The surface that this nanobody covers on its target, a ketosteroid isomerase-like protein from Actinomycetes, is built from one side of a helix, several strand segments and the neighbouring loops. It mixes hydrophobic side chains with charged ones and exposed backbone.

Target sequence: MTTSHDDPTQVVKALVAAFNGDDLAAIEGLYEPDSVLIPRAGMEPVSGPDRMAGFARLRELGLPMKAEVRHSYIVDGIALLVVDWSIQGTAPDGREMNLSGTGTDVFRRGADGTWRYLIDNPDGGA

Starting nanobody sequence: DVQLVESGGGLVNPGGSLRLSCAASGRTDWLDGFGWFRQAPGKEREFVVAISGDGRTYDAVSLEGRFTISRDNAKNTVYLQINSLRPEDTAVYYCASTLPFVRSNYPDESNYVYWGQGTLVTVSS

Predicted complex (target, then binder):
């Protein structure tokens, strides 16, 4: 069985799979307990409960997420990934949706060798 | 569970002014930016003006600054001030809102998650 935590790129793929599979518990497991999310460039970081509420709101759109790792930089147990993500398509109510961003996400490798999000910065590449 | 309700539309004379309101209710703590769009009879819906969560404003260049957006966070209400009204401003005006986690391209209506039902402004000719 291939773990989704062997490198930071696999964590991004696991996030997309969990989001598309409507599995919030799996999403939460990809984050460090002390992780933060930056809602918009320059805003104060928010805690995990606000992050999970945000994922729930995006999931209500009924559209799949896509993500592509543009760059990956790893120094010791810290990684910075530049990730292009989108949620696009025709929503169930017929509206055309085109939500996207370029994240600059930071990951930390735990003592167990598993990578997890530490700083989720979904609009950091703006 | 977010509702946006526009009000203030009606029949106005050319050269006049009008202020539209957009009241947000429900889980408004998750809203970020707001935008105004309009759709004239037989035309595509077009961007008018927007205000970001941090208060910056964005307006359509073609509207020559006649449209001003403001917000009152205490009332969860956004306003559109329309000055020097012309017959071509006749349209249904829509309020819309964005989420904070998403790159915002304010002129692009596909970036707006929540929409009101619209309010009609008619400028006599």
């Amino acid at each position: 069985m291939t773990t989704s935590h062997d490198d930071p790129t696999q964590v991004v793929k696991a996030l997309v799979a969990a989001f598309n599979g409507d599995d919030l518990a799996a999403i939460e497991g990809l984050y460090e307990p002390d992780s933060v999310l930056i809602p918009r460039a320059g805003m104060e970081p928010v805690s995990g409960p606000d992050r999970m509420a945000g994922f729930a709101r995006l999931r209500e759109l009924g559209l799949p997420m896509k993500a592509e790792v543009r760059h990956s930089y790893i120094v010791d147990g810290i990684a910075l990934l530049v990730v292009d993500w989108s949620i696009q398509g025709t929503a169930p109510d017929g509206r055309e949706m085109n939500l996207s961003g370029t994240g600059t996400d930071v990951f930390r490798r735990g003592a167990d060798g598993t990578w997890r999000y530490l700083i989720d910065n979904p609009d950091g590449g703006a | 569970d977010v509702q946006l309700v526009e009000s203030g539309g009606g029949l106005v004379n050319p050269g006049g002014s009008l202020r539209l309101s957009c009241a947000a209710s429900g889980r408004t703590d998750w809203l970020d930016g707001f935008g105004w769009f309009r759709q004239a009879p037989g035309k595509e819906r077009e961007f008018v003006v927007a205000i970001s969560g941090d208060g910056r404003t964005y307006d359509a260049v073609s509207l020559e600054g006649r449209f001003t957006i403001s917000r009152d966070n205490a009332k969860n209400t956004v306003y559109l001030q329309i000055n020097s009204l012309r017959p071509e401003d006749t349209a249904v005006y829509y309020c819309a809102s964005t989420l904070p986690f998403v790159r915002s391209n304010y002129p692009d209506e596909s970036n707006y998650v929540y929409w009101g039902q619209g309010t009609l402004v008619t400028v006599s000719s």

Residues are numbered sequentially along each chain, not by an antibody scheme. All structures and binding outcomes here are predictions, untested by experiment. Each round makes one substitution in the template, the best design so far.

## Round 1: Arg103

With asparagine in place of Arg103 in CDR3, the binder is predicted to hold the target more loosely. Both residues form a backbone hydrogen bond with target Ser100, so the arginine side chain may matter, although binder Trp115 also loses contact with target Arg95. Arginine stays.

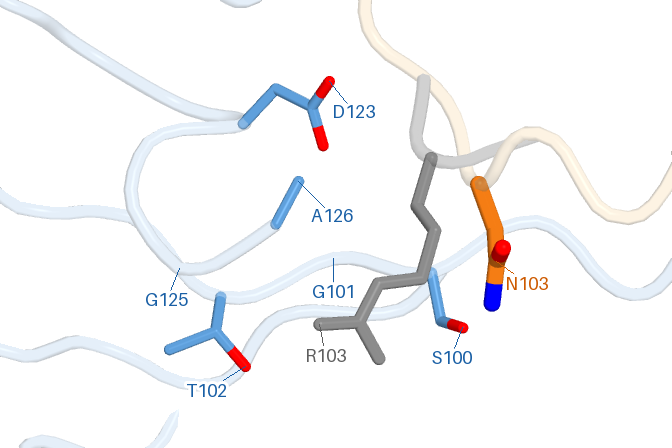
Asparagine (orange) in place of binder Arg103 (gray), with target residues including Ser100, Gly101, Thr102 and Asp123 in blue. In every panel, a dashed line is a polar contact in that particular model; the text goes by what most predictions agree on, which may be fewer bonds.

## Round 2: Pro100

After leucine is put in place of Pro100 in CDR3, predicted binding is stronger. Proline only grazes target Pro39 and Arg40, whereas leucine rests against Pro39 and Met43, a hydrophobic pair that probably suits its aliphatic side chain. Binder Val113 also gains contact with target Met97. Leu100 enters the template.

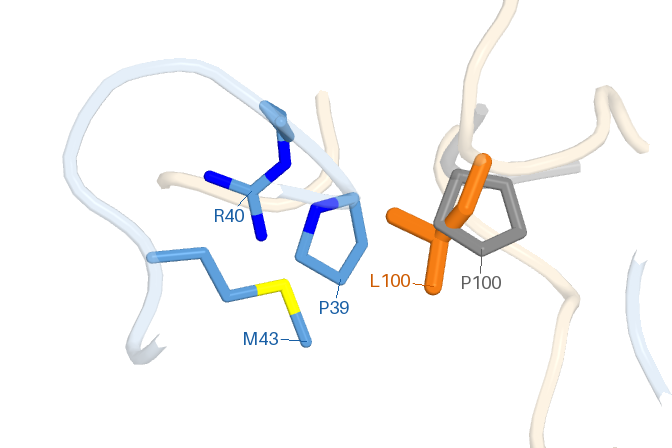
Leucine in place of binder Pro100, with target Pro39, Arg40 and Met43.

## Round 3: Leu100

In the variant with glycine in place of Leu100, modelled recognition is far poorer than in the template. Lacking a side chain, glycine gives up the packing against target Pro39 and Met43 and may loosen the loop. Binder Arg103 also loses a salt bridge to target Asp123. Leucine is kept.

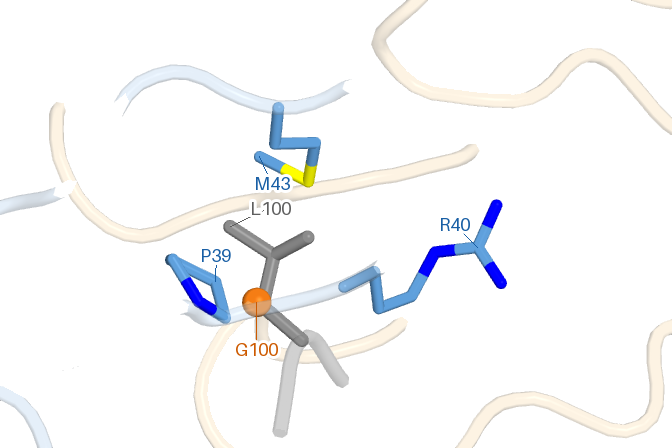
Glycine in place of binder Leu100, with target Pro39, Arg40 and Met43.

## Round 4: Tyr114

With lysine in place of Tyr114 in CDR3, the nanobody is expected to bind less avidly. Tyrosine merely brushes target Arg57, and lysine makes no lasting contact. A positive charge near that arginine may be unfavorable. The template is unchanged.

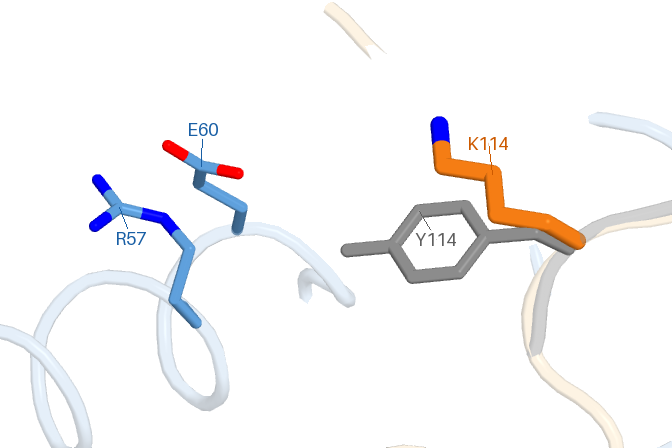
Lysine in place of binder Tyr114, with target Arg57 and Glu60.

## Round 5: Ser110

Glutamine in place of Ser110 in CDR3 gives tighter predicted binding. It preserves serine's packing against target Met97 and Asn98 and the backbone hydrogen bond with Asn98, while also reaching Glu96. The longer reach apparently outweighs a hydrogen bond lost between binder Asn111 and target Asn98. Gln110 is carried forward.

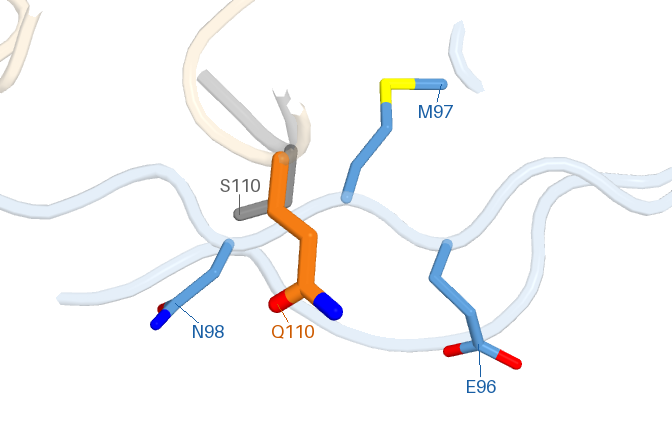
Glutamine in place of binder Ser110, with target Glu96, Met97 and Asn98.

## Round 6: Asn111

Computed binding with arginine in place of Asn111 in CDR3 is weaker. Asparagine now makes little contact, whereas arginine hydrogen-bonds to target Ser100 and the Asn98 backbone. Binder Arg27 loses its salt bridge to target Glu60, but the contacts do not clearly explain the decline. Asparagine remains.

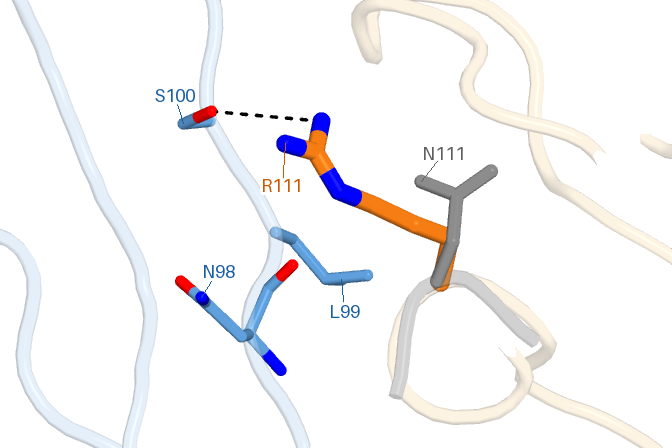
Arginine in place of binder Asn111, with target Asn98, Leu99 and Ser100.

## Round 7: Asp32

In the variant with leucine in place of Asp32 in CDR1, predicted recognition is far poorer. Aspartate forms a salt bridge with target Arg40, which uncharged leucine cannot do. That loss is a plausible cause, though the variant cannot be placed reliably on the target. Aspartate is retained.

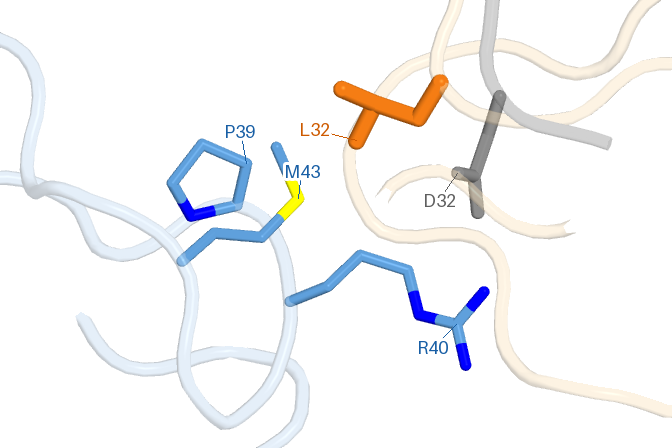
Leucine in place of binder Asp32, with target Pro39, Arg40 and Met43.

## Round 8: Trp30

With glycine in place of Trp30 in CDR1, the nanobody is expected to bind much less avidly. The broad indole ring lies across target Pro39, Asp50, Ala53, Gly54 and Arg57, while glycine scarcely reaches Arg57. The binder shifts, and its Leu100 and Phe101 lose contacts with target Pro39, suggesting that tryptophan anchors the arrangement. Trp30 stays.

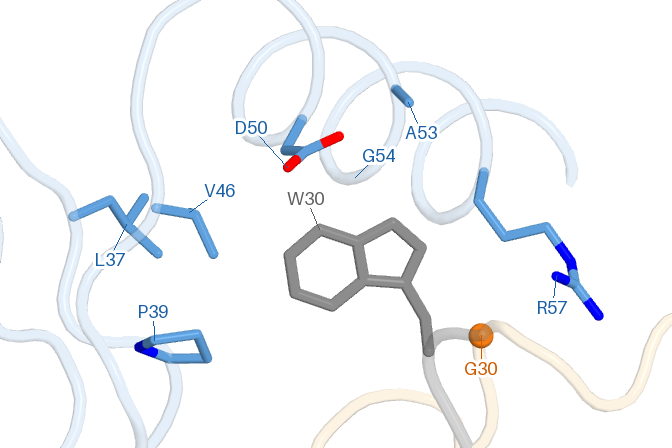
Glycine in place of binder Trp30, with target residues including Pro39, Asp50, Ala53, Gly54 and Arg57.

## Round 9: Leu100

Phenylalanine in place of Leu100 makes the predicted hold on the target far looser. The ring keeps leucine's contacts with target Pro39 and Met43 and adds Arg40, but binder Trp30 loses contact with Pro39. The site seems to select for size and shape as well as hydrophobicity. The template keeps leucine.

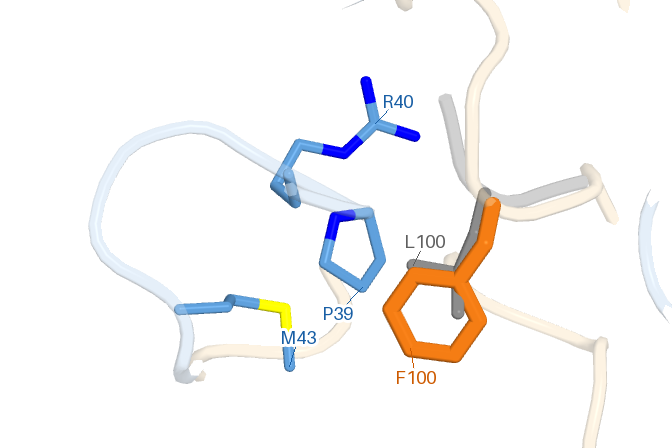
Phenylalanine in place of binder Leu100, with target Pro39, Arg40 and Met43.

## Round 10: Arg27

After lysine is put in place of Arg27 in CDR1, modelled binding is about the same. Both lie against target Arg57 despite sharing its charge. Lysine lacks the salt bridge to target Glu60, which therefore appears dispensable. The substitution is not adopted.

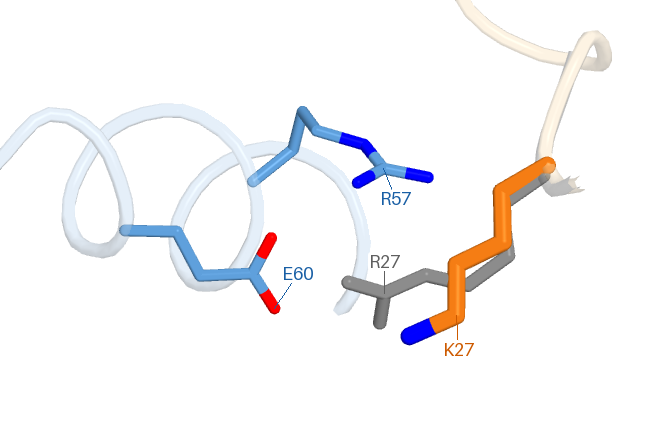
Lysine in place of binder Arg27, with target Arg57 and Glu60.

## Round 11: Arg103

In the variant with phenylalanine in place of Arg103, computed recognition is far poorer than in the template. The backbone hydrogen bond with target Ser100 and the packing against Gly101 both disappear, leaving a glancing contact with Asp123. A rigid, nonpolar ring probably fits this polar site badly. Arginine is kept.

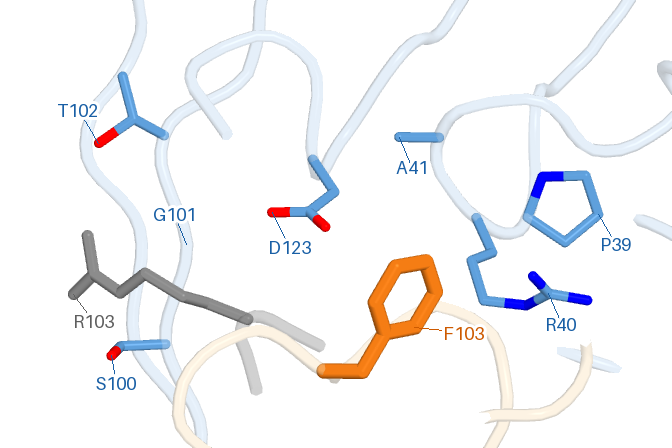
Phenylalanine in place of binder Arg103, with target residues including Ser100, Gly101, Thr102 and Asp123.

## Round 12: Tyr112

With phenylalanine in place of Tyr112 in CDR3, the nanobody is predicted to bind less avidly. Only a hydroxyl group is removed. Both rings skim target Arg95, and phenylalanine also skims Met97, so the contacts leave the result unexplained. Tyrosine remains.

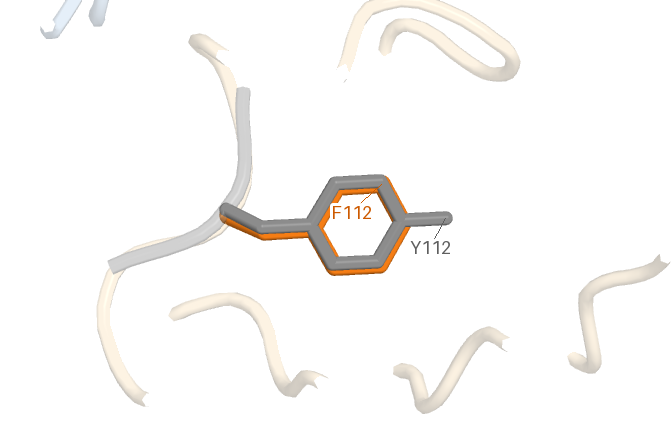
Phenylalanine in place of binder Tyr112, with no target residue near enough to be drawn.

## Round 13: Phe101

Methionine in place of Phe101 in CDR3 gives tighter modelled binding. It retains the backbone hydrogen bond with target Pro39 and the packing against Gly54, Leu58 and Pro122, while its side chain trades Pro39 for Leu37. A flexible chain may follow this hydrophobic surface better than a ring. Binder Trp30 also exchanges target Asp50 for Val46. Met101 joins the template.

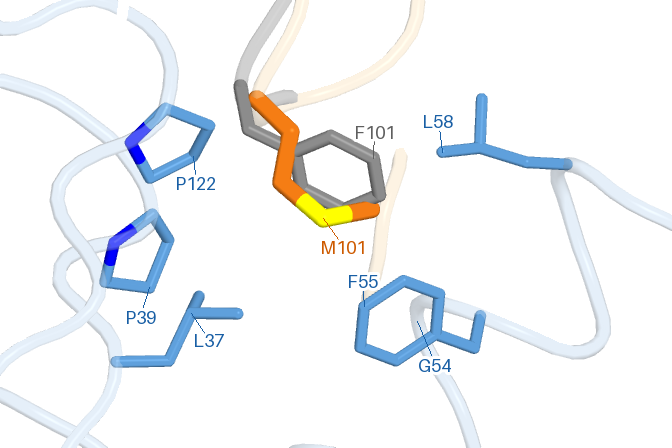
Methionine in place of binder Phe101, with target Leu37, Pro39, Gly54, Phe55, Leu58 and Pro122.

## Round 14: Tyr114

Predicted binding with asparagine in place of Tyr114 is essentially unchanged. Tyrosine's faint contact with target Arg57 vanishes, and asparagine finds no steady partner. The ring thus seems unnecessary, which supports blaming lysine's charge in round 4. The template stays as it is.

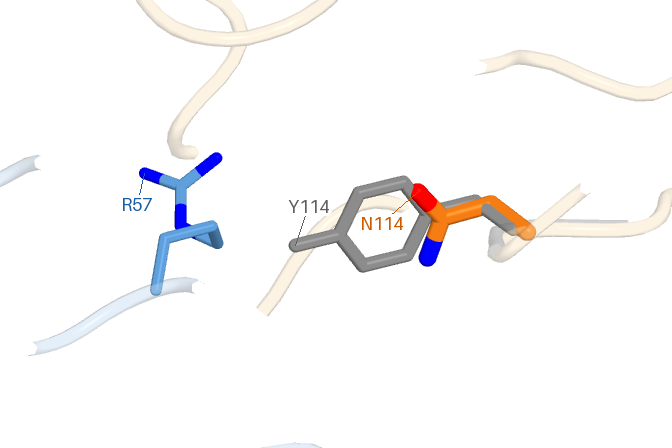
Asparagine in place of binder Tyr114, with target Arg57.

## Round 15: Gly53

In the variant with glutamate in place of Gly53 in CDR2, computed recognition roughly equals the template's. Glycine lies at the fringe of target Arg40, and glutamate, despite its complementary charge, forms no stable contact. Glycine is retained.

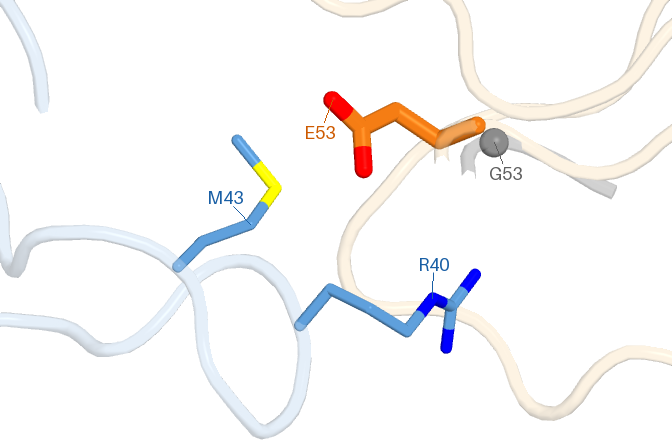
Glutamate in place of binder Gly53, with target Arg40 and Met43.

## The resulting design

The best design is the template from round 13, carrying Leu100, Met101 and Gln110. Its interface is modelled with confidence, and its predicted binding is far better than that of the starting nanobody.

Final sequence: DVQLVESGGGLVNPGGSLRLSCAASGRTDWLDGFGWFRQAPGKEREFVVAISGDGRTYDAVSLEGRFTISRDNAKNTVYLQINSLRPEDTAVYYCASTLLMVRSNYPDEQNYVYWGQGTLVTVSS

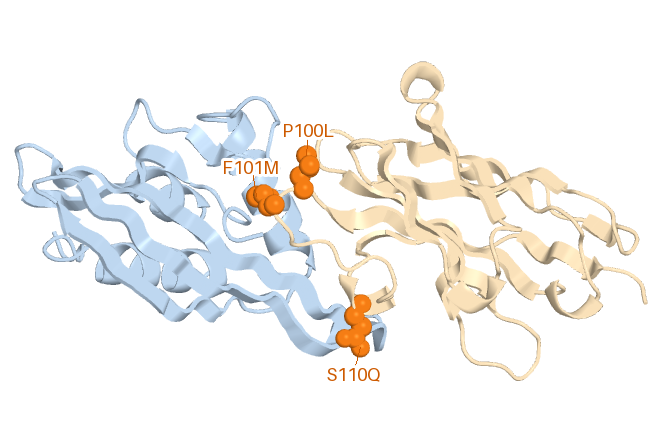
The final complex, with the target pale blue, the binder pale orange and the side chains that differ from the start as orange spheres.

The predictions favor a hydrophobic centre on the binder: a broad aromatic ring at 30 against the target helix, leucine at 100 against target Pro39 and Met43, and flexible methionine at 101 against target Leu37 and Leu58. Around it they favor polar residues: aspartate at 32 to pair with target Arg40, arginine at 103 to engage target Ser100 and Asp123, and glutamine at 110 along target Glu96 to Asn98.

Binder positions 27, 53 and 114 tolerate some change, though without predicted gain. The predictions disfavor glycine at 30 or 100, phenylalanine at 100 or 103 and leucine at 32 most strongly, followed by asparagine at 103, arginine at 111, phenylalanine at 112 and lysine at 114.